Binder type: minibinder, 76 residues, two long helices joined by a short connection.

Target, a DNA-binding Xre family transcriptional regulator from Acetobacteroides (possibly one domain of it): MLKLNLHRILTLRGIENPYSHLRSKGYQRHKITNLMQGKNATVNLEELEYLCEAYGCTPNDLLEWTPSKKNENNESHPLQPLRRSKMPVSIYKIIETLPPDRLEELERYILEKDGK

Starting design: NNGEKKLTSEEKLDIRDYEMIIEFSERKIRKLEAERDRLERSGKDPARVRELAMLIRLLERFVRLLEMVIERIRNN

Predicted starting complex, target first:
Amino acid sequence: MLKLNLHRILTLRGIENPYSHLRSKGYQRHKITNLMQGKNATVNLEELEYLCEAYGCTPNDLLEWTPSKKNENNESHPLQPLRRSKMPVSIYKIIETLPPDRLEELERYILEKDGK
Amino acid sequence: NNGEKKLTSEEKLDIRDYEMIIEFSERKIRKLEAERDRLERSGKDPARVRELAMLIRLLERFVRLLEMVIERIRNN
């Protein structure tokens, strides 16, 4: 399924409280929920351009594709470039705060994922 | 004639994620370096200067780890 995921981009940009941030920009609550969760999201092209400019991204960065079971191993699917890994978004919070024990934990997680 | 390999879609995603994390980490390193340099110039808070130096080294090690993982994926 293809969905809009603004939450991922805001997290990658180090925005600690994405909901409060978007409220301060004048977004209504229902719009924030749609942009953050991708549920039934609609975004007009002018709004898409604004989001890309505001957060330094492209439309491809805002979109995420999760393949169905029948497409799980289809390497030639045209939406493959929009797949996202299941990397925890908390990684960026660890980098921003740099607690040494948490950074070591993150290093182990990455090595385990790569070596297993 | 190098060791270039055709990457799977999953491998390309992993490399993309790691490259974004590296970029974010390098921006943080530059912020920490600027704070360290400011404090060194003022001579204030040498304990914080030492802490910043340690944090910079930890984050640089993390960046090197990610770079090694990317290279391993590309050569696997």
């Amino acid at each position: 399924m293809l969905k809009l995921n603004l939450h991922r981009i805001l997290t990658l940009r180090g925005i600690e409280n994405p909901y409060s941030h978007l409220r301060s920009k004048g977004y209504q609550r229902h719009k924030i929920t749609n942009l953050m969760q991708g549920k039934n999201a609609t975004v007009n092209l002018e709004e898409l351009e604004y989001l890309c400019e505001a957060y330094g991204c492209t439309p491809n960065d805002l979109l995420e594709w999760t393949p169905s079971k029948k497409n799980e191993n289809n390497e030639s699917h045209p939406l493959q470039p929009l797949r996202r890994s299941k990397m925890p978004v908390s990684i960026y919070k660890i980098i921003e705060t740099l607690p040494p024990d948490r950074l070591e934990e993150l290093e182990r997680y990455i090595l385990e994922k790569d070596g297993k | 004639n190098n060791g270039e390999k055709k990457l799977t879609s999953e491998e390309k995603l992993d490399i993309r994620d790691y490259e974004m994390i590296i970029e974010f980490s390098e921006r943080k390193i530059r912020k920490l370096e600027a704070e360290r340099d400011r404090l060194e110039r003022s001579g204030k808070d040498p304990a914080r200067v030492r802490e910043l130096a340690m944090l910079i080294r930890l984050l640089e090690r993390f960046v090197r780890l990610l770079e090694m993982v990317i290279e391993r994926i590309r050569n696997n």

Both the structures and the binding outcomes described here were computed; none was measured in a laboratory.

The site on the target combines three surfaces. An early helix supplies Arg8, Thr11, Leu12 and Arg13. A loop around Glu75 to Met87 is rich in positive charge (Arg83, Arg84). Two later helices form a greasy groove lined by Ile91, Tyr92, Ile95, Leu103, Leu106 and Ile110, with acidic residues at its rim (Glu96, Glu104, Glu107, Asp114). In the starting model, binder helix 1 lay across all three surfaces, while helix 2 covered the later helices, with Phe62 in the groove.

### Mutant 1: Arg16Ser, Tyr18Trp, Leu58Phe

In the starting design, Arg16 on helix 1 formed a salt bridge with target Asp61 but sat near the like-charged Arg84. Tyr18, also on helix 1, packed against Met87 and Ile110, and Leu58 on helix 2 against Pro100. The mutant was predicted to bind more weakly, so the starting design remained the working design. The model gave no dependable placement for the new side chains. The larger rings may have fitted poorly, but the three mutations were not separated.

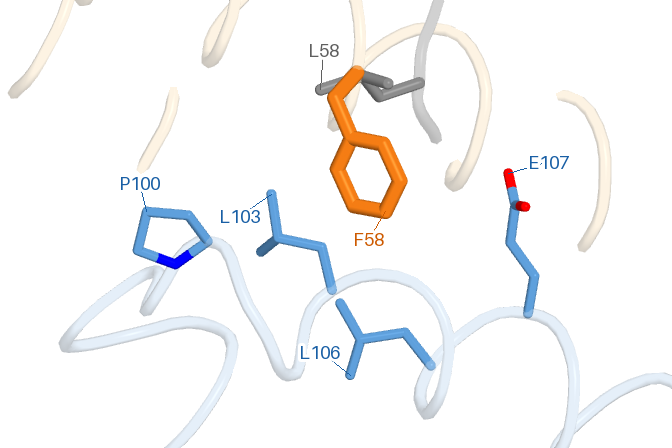
Leu58Phe, with the old side chain in gray, the new one in orange and target residues Pro100, Leu103, Leu106 and Glu107 in blue. Throughout, dashed lines are the polar contacts of just the one model drawn; the discussion ignores those that don't recur across predictions.

### Mutant 2: Arg16Tyr, Phe62Val, Leu65Val

Arg16 had the contacts just described. On helix 2, Phe62 filled the groove between Ile95, Leu103, Leu106, Glu107 and Ile110, and Leu65 lay on Glu107 and Leu111. Binding was predicted to be greatly impaired, and the working design stood. No reliable pose emerged. Two smaller side chains on helix 2 probably left the groove underfilled, though Arg16Tyr may have contributed.

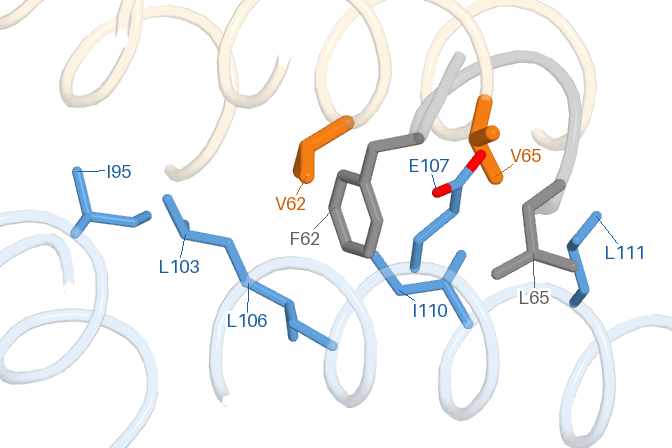
Phe62Val and Leu65Val near target residues Ile95, Leu103, Leu106, Glu107, Ile110 and Leu111.

### Mutant 3: Ile21Leu, Arg27Asn, Leu65Thr

Ile21 on helix 1 touched target Ile91 and Tyr92. Arg27, farther along the same helix, sat near the like-charged Arg13, and Leu65 packed on Glu107 and Leu111. This mutant outperformed the working design in silico and replaced it, carrying all three mutations forward. Leu21 also reached Met87, Asn27 had no steady contact, and Thr65 kept its packing while hydrogen bonding to Glu107. Removing a like-charge clash and adding a polar partner for Glu107 could both have helped; their shares are unknown.

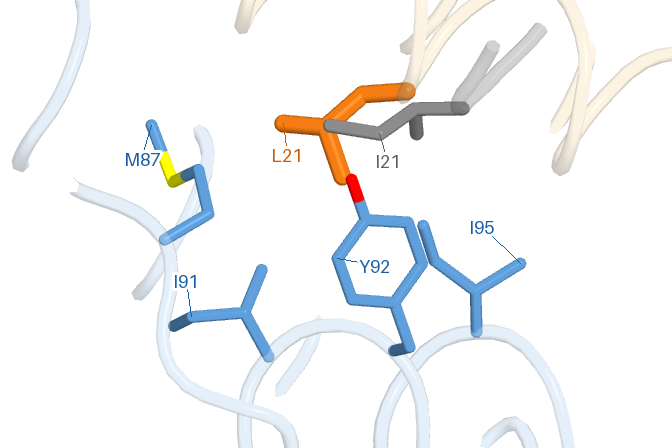
Ile21Leu beside target residues Met87, Ile91, Tyr92 and Ile95.

### Mutant 4: Ser9Val, Glu23Asp

Ser9, near the start of helix 1, hydrogen bonded to target Glu75 through both its backbone and its side chain. Glu23, in mid-helix, had no steady contact. The pair was predicted to be deleterious, and the working design was kept. Val9 still packed on Glu75 but could not replace the side-chain hydrogen bond. Nearby, binder Glu10 and Asp14 lost salt bridges to Arg83 and Lys86, a plausible part of the loss.

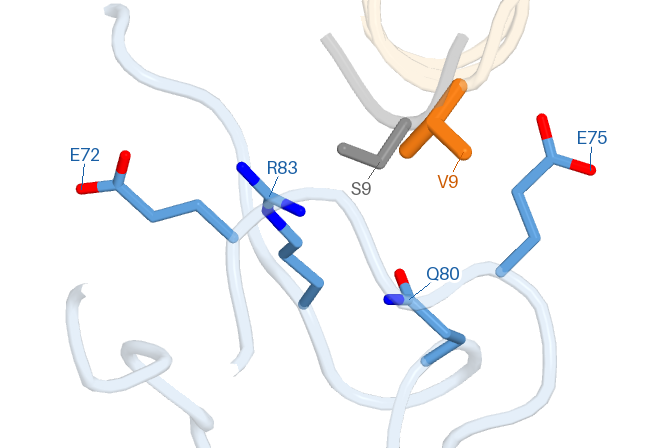
Ser9Val near target residues Glu72, Glu75, Gln80 and Arg83.

### Mutant 5: Leu21Ile, Ser25Val

Leu21 packed on target Met87, Ile91 and Tyr92, while Ser25, one turn along helix 1, only grazed Ile95. A large predicted loss followed, and neither mutation was adopted. The pose could not be trusted. Position 21 had carried isoleucine in the starting design, so that residue alone is an unlikely full explanation; the contacts do not settle the matter.

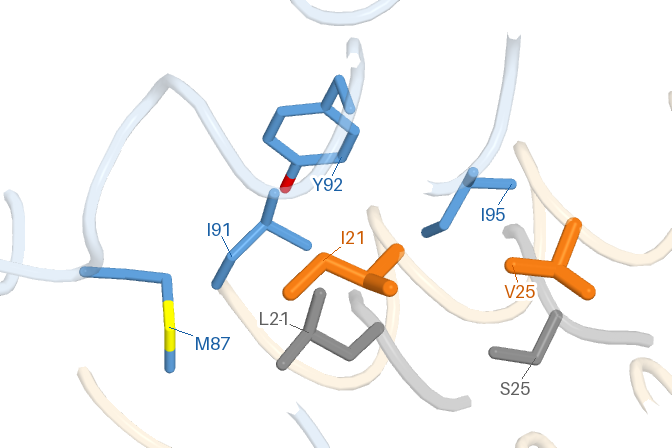
Leu21Ile and Ser25Val near target residues Met87, Ile91, Tyr92 and Ile95.

### Mutant 6: Lys28Asp, Ile73Leu

Lys28, towards the end of helix 1, paired with target Glu96 through a salt bridge, hydrogen bonded to that residue's backbone and packed on Leu98. Ile73, near the end of helix 2, made only light contact with Asp114. The mutant was predicted to bind far more weakly, leaving the working design unchanged. No firm pose was found. An aspartate facing Glu96 would put like charges together, which probably accounts for much of the damage.

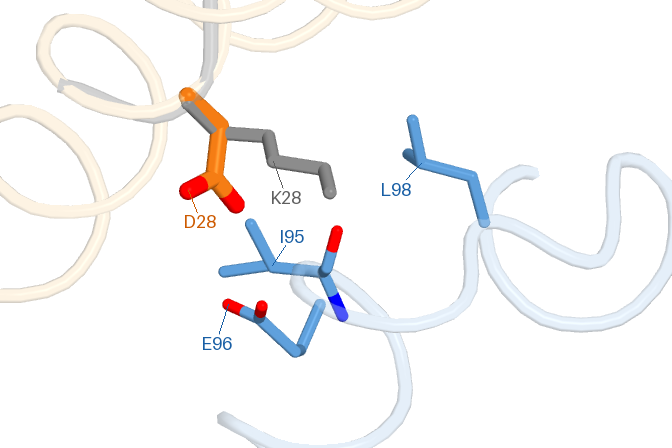
Lys28Asp, laid onto the working design's pose, near target residues Ile95, Glu96 and Leu98.

### Mutant 7: Asp17Gly, Met20Asp, Arg72His

Asp17 on helix 1 hydrogen bonded to target Ser85 and the backbone of Lys86. Met20, one turn on, packed on Arg8, and Arg72 at the end of helix 2 formed a salt bridge with Asp114. Together the mutations were predicted to be beneficial, and all three entered the working design. Gly17 kept only faint contacts, His72 moved onto Gly115 and Lys116, and Asp20 formed a salt bridge with Arg8 while touching Leu12. That new charge pair is the clearest candidate for the gain.

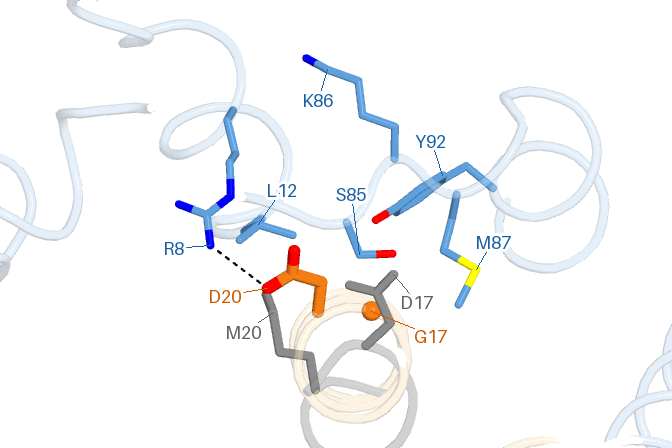
Asp17Gly and Met20Asp near target residues Arg8, Leu12, Ser85, Lys86, Met87 and Tyr92.

### Mutant 8: Glu4Gln, Glu51Tyr, Leu66Phe

Glu4, in the leading loop, and Glu51, early in helix 2, had no steady contacts. Leu66, mid-helix 2, packed on target Ile110. The mutant underperformed in silico, and the working design held. Tyr51 did gain packing on Pro100 and Leu103 and hydrogen bonds to the backbone of Glu96 and Leu98. However, the whole pose shifted, Phe66 lost Ile110, and Tyr18 lost both Met87 and Ile110. New contacts at the edge apparently did not repay those losses.

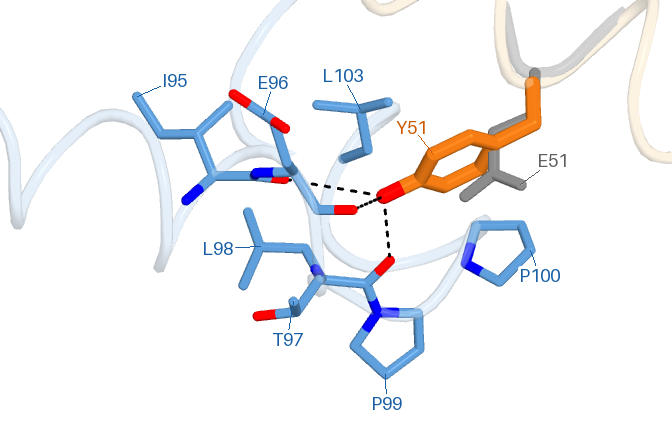
Glu51Tyr, with the old binder laid onto the new pose, near target residues Ile95, Glu96, Thr97, Leu98, Pro99, Pro100 and Leu103.

### Mutant 9: Ser9Val, Leu13Ile

Ser9 now held target Glu75 by a single side-chain hydrogen bond, and Leu13, one turn along helix 1, packed on Arg83 and Arg84. This pairing was predicted to improve binding, so Val9 and Ile13 joined the working design. Val9 packed on Glu75 and Gln80, and Ile13 on Arg83 and Ser85. The added packing at position 9 may have offset the lost hydrogen bond. Ser9Val had also been part of a weaker mutant, so its value seems to depend on its surroundings.

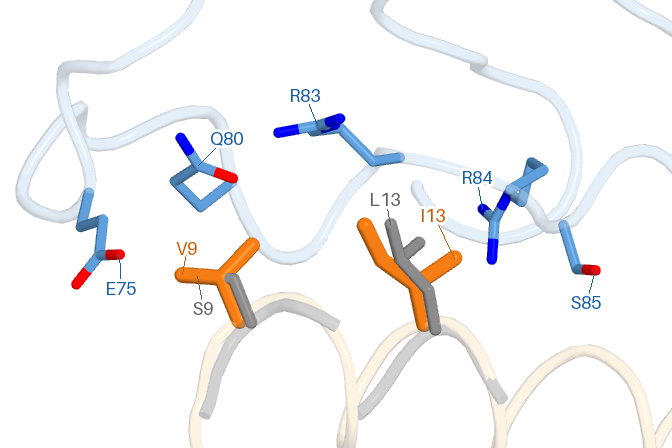
Leu13Ile and Ser9Val near target residues Glu75, Gln80, Arg83, Arg84 and Ser85.

### Mutant 10: Arg16Val, Lys28Glu, Phe62Trp

Arg16 now packed on target Pro81, and its side chain hydrogen bonded to the backbone of Arg83. Lys28 still held the backbone of Glu96 and packed on Leu98, and Phe62 filled the groove. The combination brought a severe predicted loss and was dropped. Its pose was unreliable. Glutamate beside Glu96 would be repelled, and tryptophan may be too large for the groove; Arg16Val is a third possible cause.

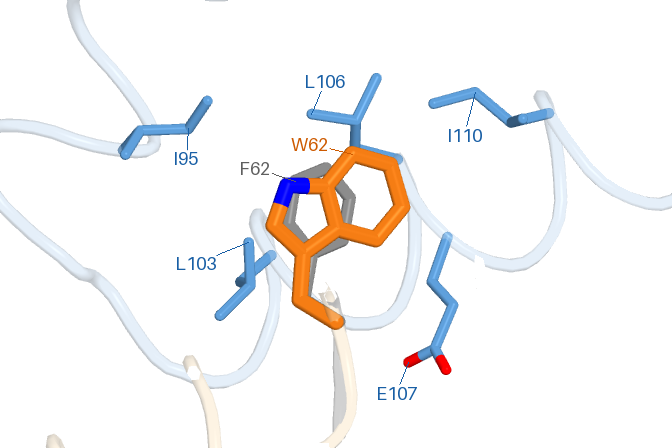
Phe62Trp, laid onto the working design's pose, near target residues Ile95, Leu103, Leu106, Glu107 and Ile110.

### Mutant 11: Asp14Lys, Asp20Glu, Glu23Asp

Asp14 on helix 1 sat near the like-charged target Asp114. Asp20 bridged to Arg8 and touched Leu12, while Glu23 bridged to Arg13 and also packed on Leu12. The mutant was predicted to bind more weakly, and the working design stayed as it was. Lys14 gained a salt bridge with Asp114, and Glu20 kept its predecessor's contacts. Asp23 lost both of its own, perhaps because its side chain is shorter.

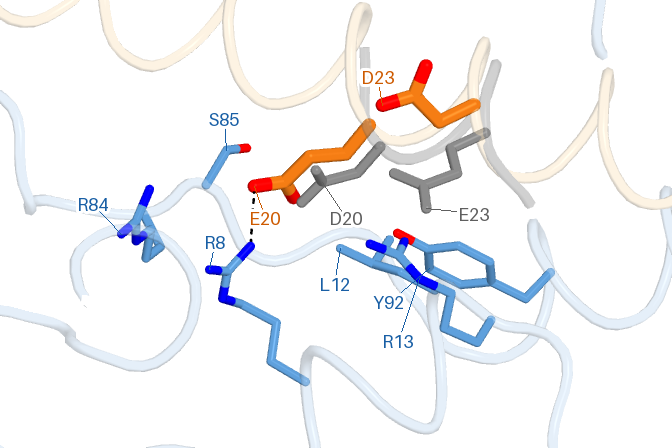
Asp20Glu and Glu23Asp near target residues Arg8, Leu12, Arg13, Arg84, Ser85 and Tyr92.

### Mutant 12: Asp20Asn, Leu55Met, Thr65Ile

Asp20 held target Arg8, Leu55 on helix 2 packed on Leu98, and Thr65 hydrogen bonded to Glu107 while packing on it and on Leu111. The three mutations together were predicted to be strongly deleterious, and none was retained. No credible pose resulted. Asparagine has no charge to offer Arg8, and isoleucine cannot hydrogen bond to Glu107 through its side chain; either change could have contributed.

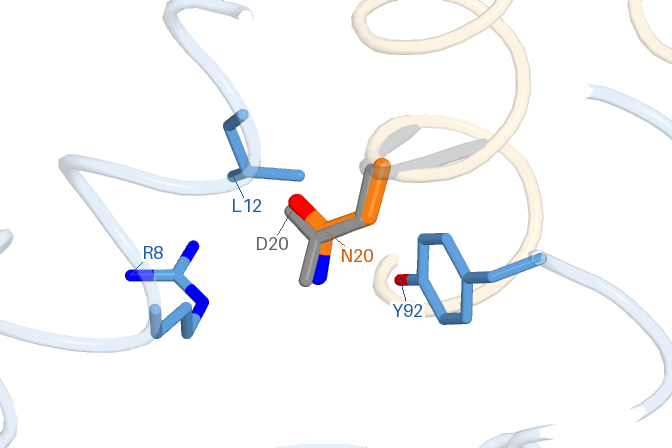
Asp20Asn, laid onto the working design's pose, near target residues Arg8, Leu12 and Tyr92.

### Mutant 13: Tyr18Lys, Leu55Ile

Tyr18 now packed on target Met87, Ile110 and Asp114 and hydrogen bonded to Asp114. Leu55 rested on Leu98. Binding was predicted to weaken sharply, and the working design was unchanged. Ile55 kept its contact with Leu98. Lys18 formed a salt bridge with Asp114 but lost Met87 and Ile110, which suggests that charge did not make up for the aromatic ring's greasy contacts.

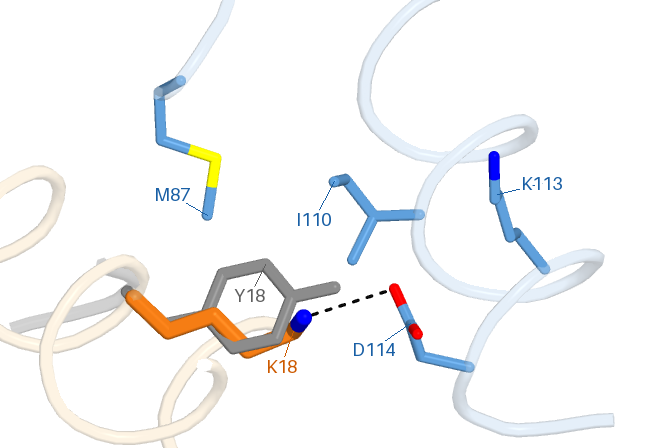
Tyr18Lys near target residues Met87, Ile110, Lys113 and Asp114.

### Mutant 14: Val9Thr, Ile13Trp, Tyr18Val

Val9 packed on target Glu75 and Gln80, Ile13 on Arg83 and Ser85, and Tyr18 on Met87, Ile110 and Asp114. Another large predicted loss left the working design in place. Trp13 took over much of the surface around Met87, Ile110 and Asp114, while Val18 barely met Met87 and Thr9 only brushed Glu75. The bulky Trp13 may have displaced its neighbours without replacing what they contributed.

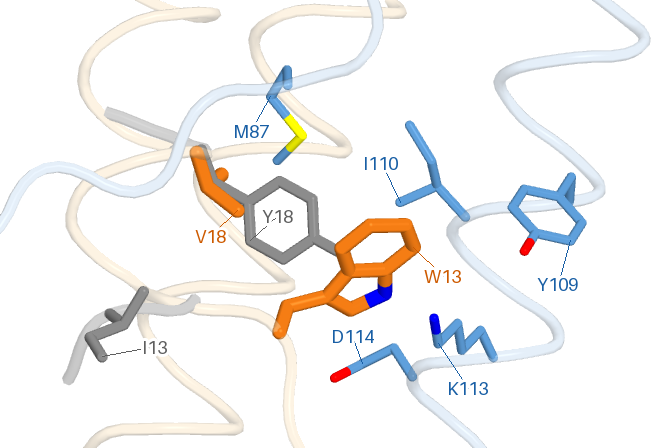
Ile13Trp and Tyr18Val, with the old binder laid onto the new pose, near target residues Met87, Tyr109, Ile110, Lys113 and Asp114.

### Mutant 15: Phe24Lys, Phe62Tyr, Ile73Tyr

Phe24, in the middle of helix 1, packed on target Thr11, Tyr92 and Ile95. Phe62 sat in the groove, and Ile73 touched Asp114. The mutant was predicted to bind much more weakly and was set aside. Its pose was not dependable. A charged lysine and an added hydroxyl at two greasy positions are both poor matches on polarity, though their effects cannot be separated.

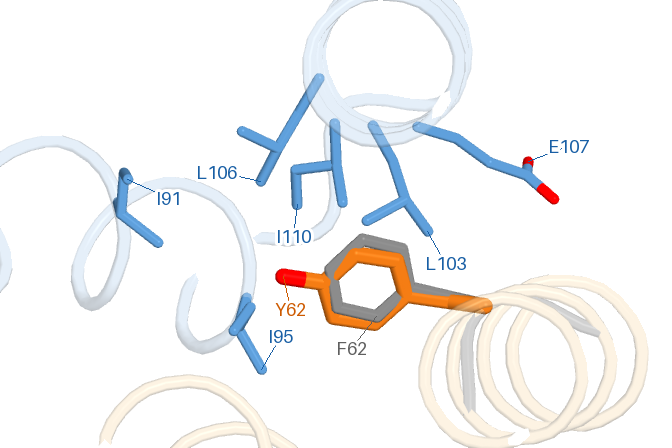
Phe62Tyr, laid onto the working design's pose, near target residues Ile91, Ile95, Leu103, Leu106, Glu107 and Ile110.

### Mutant 16: Phe24His, Leu32Arg, Met54Leu

Phe24 had the same three contacts. Leu32, at the end of helix 1, grazed target Leu98, and Met54, on helix 2, grazed Pro100. The mutant fell far behind the working design in silico, which therefore remained. His24 still packed on Tyr92 and Ile95 and gained hydrogen bonds to Glu96 and the backbone of Thr11; Arg32 reached the backbone of Glu96. These contacts do not explain so large a loss, although Tyr18 did lose its contacts with Asp114.

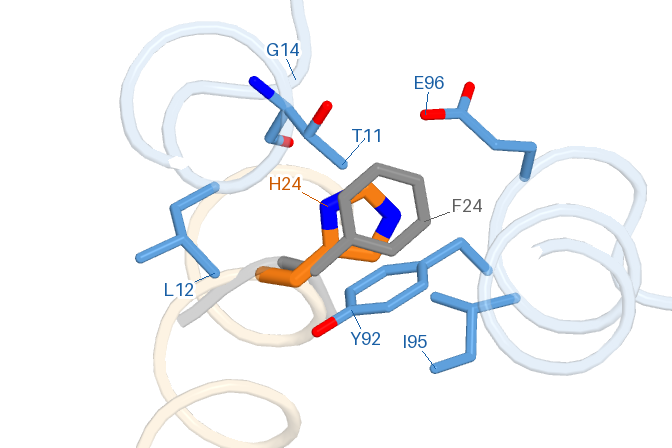
Phe24His near target residues Thr11, Leu12, Gly14, Tyr92, Ile95 and Glu96.

### Mutant 17: Asp14Lys, Phe24Met

Asp14 still faced target Asp114, and Phe24 still packed on Thr11, Tyr92 and Ile95. The result was a predicted gain, and both mutations passed into the working design. Lys14 packed on Asp114 and formed a salt bridge with it, turning a like-charge approach into an attraction. Met24 kept the old contacts and added Leu12, so it remained a greasy match for the site. The two contributions were not separated.

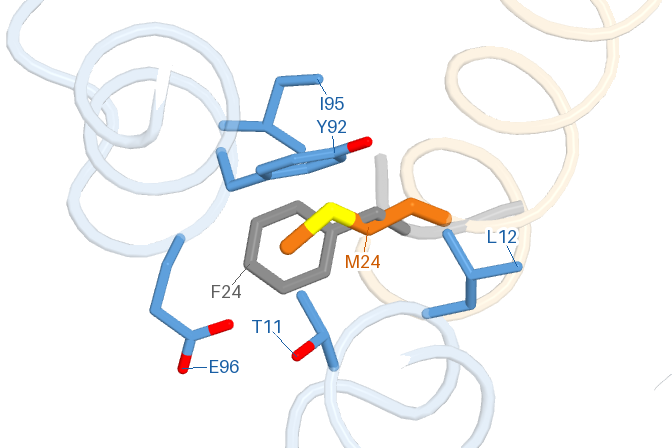
Phe24Met near target residues Thr11, Leu12, Tyr92, Ile95 and Glu96.

### Mutant 18: Ile13Pro, Asp20Met, Met24Tyr

Ile13 packed on target Arg83 and Ser85, Asp20 bridged to Arg8, and Met24 lay across Thr11, Leu12, Tyr92 and Ile95. Binding was predicted to suffer badly, and the working design survived intact. Pro13 had no steady contact, Met20 lost the salt bridge, and Tyr24 gave up Thr11 and Leu12 for a hydrogen bond to Glu96. Proline tends to disrupt helices, a likely contributor here, as Arg16 also lost its hydrogen bonds.

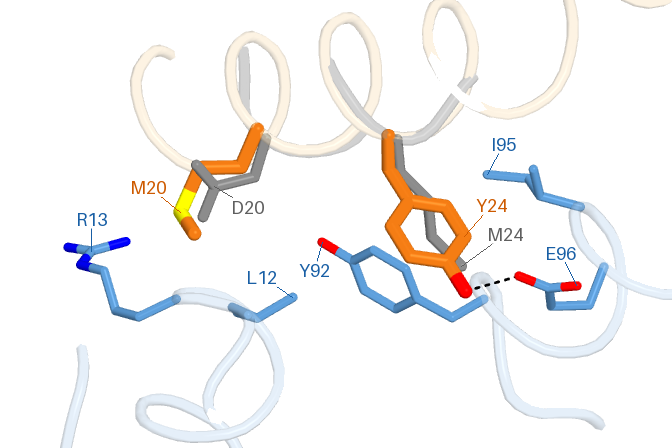
Met24Tyr and Asp20Met, with the old binder laid onto the new pose, near target residues Leu12, Arg13, Tyr92, Ile95 and Glu96.

### Mutant 19: Arg16Glu, Lys28Ala, Val69Asp

Arg16's side chain hydrogen bonded to the backbone of target Gln80 and Arg83. Lys28 held Glu96, and Val69 on helix 2 packed on Ile110, Leu111 and Asp114. The mutant was predicted to be highly deleterious, and its mutations were discarded. No trustworthy pose was obtained. Alanine cannot pair with Glu96, and Asp69 would bring negative charge towards Asp114, so several losses may have combined.

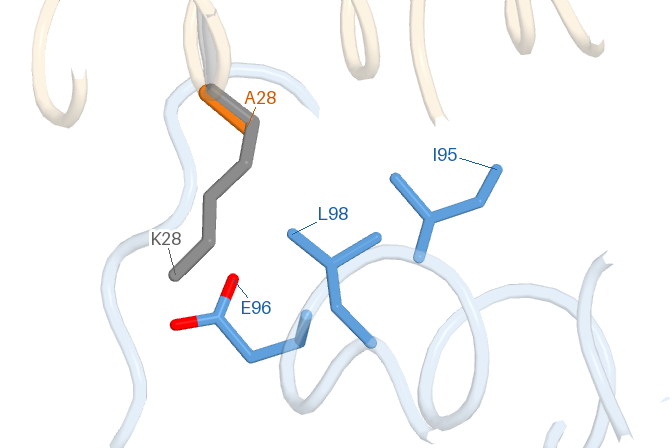
Lys28Ala, laid onto the working design's pose, near target residues Ile95, Glu96 and Leu98.

### The best design

The best design was the working design after Asp14Lys and Phe24Met. It was predicted to bind far more tightly than the starting design, with a confident modelled interface.

Final design: NNGEKKLTVEEKIKIRGYEDLIEMSENKIRKLEAERDRLERSGKDPARVRELAMLIRLLERFVRTLEMVIEHIRNN

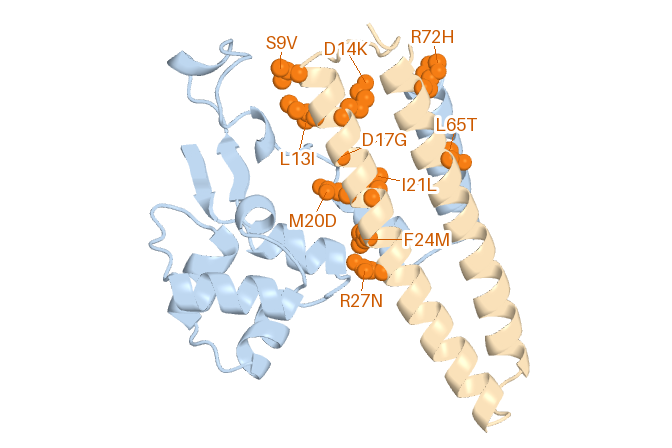
The whole final complex, with the target in pale blue, the binder in pale orange and the side chains that differ from the starting design as orange spheres.

### What this target wants from a binder

The predictions favor a greasy core with charges matched around its rim. In the core, Phe62 fills the main groove; valine, tryptophan and tyrosine there all appeared in much weaker mutants, though never alone. Position 24 favors an uncharged, greasy side chain: phenylalanine served and methionine came with a gain, while lysine, histidine and tyrosine came with large losses. Leu21 suits its greasy pocket, and Tyr18 appears valuable for combining packing with a hydrogen bond to Asp114.

At the rim, Lys28 opposite Glu96 looks important, since aspartate, glutamate and alanine all accompanied large losses. Asp20 suits Arg8, and Lys14 suits Asp114, although Lys14 also appeared in one weaker mutant. Arg16 is best kept for its hold on the loop backbone, and Thr65 for its hydrogen bond to Glu107. Small greasy residues fit positions 9 and 13, with the benefit of Val9 depending on context.

The predictions advise against like charges facing Glu96 or Asp114, polar replacements in the core, and proline or tryptophan at position 13. Most mutations were tested in combination, so these are leads for single-mutation tests rather than settled rules.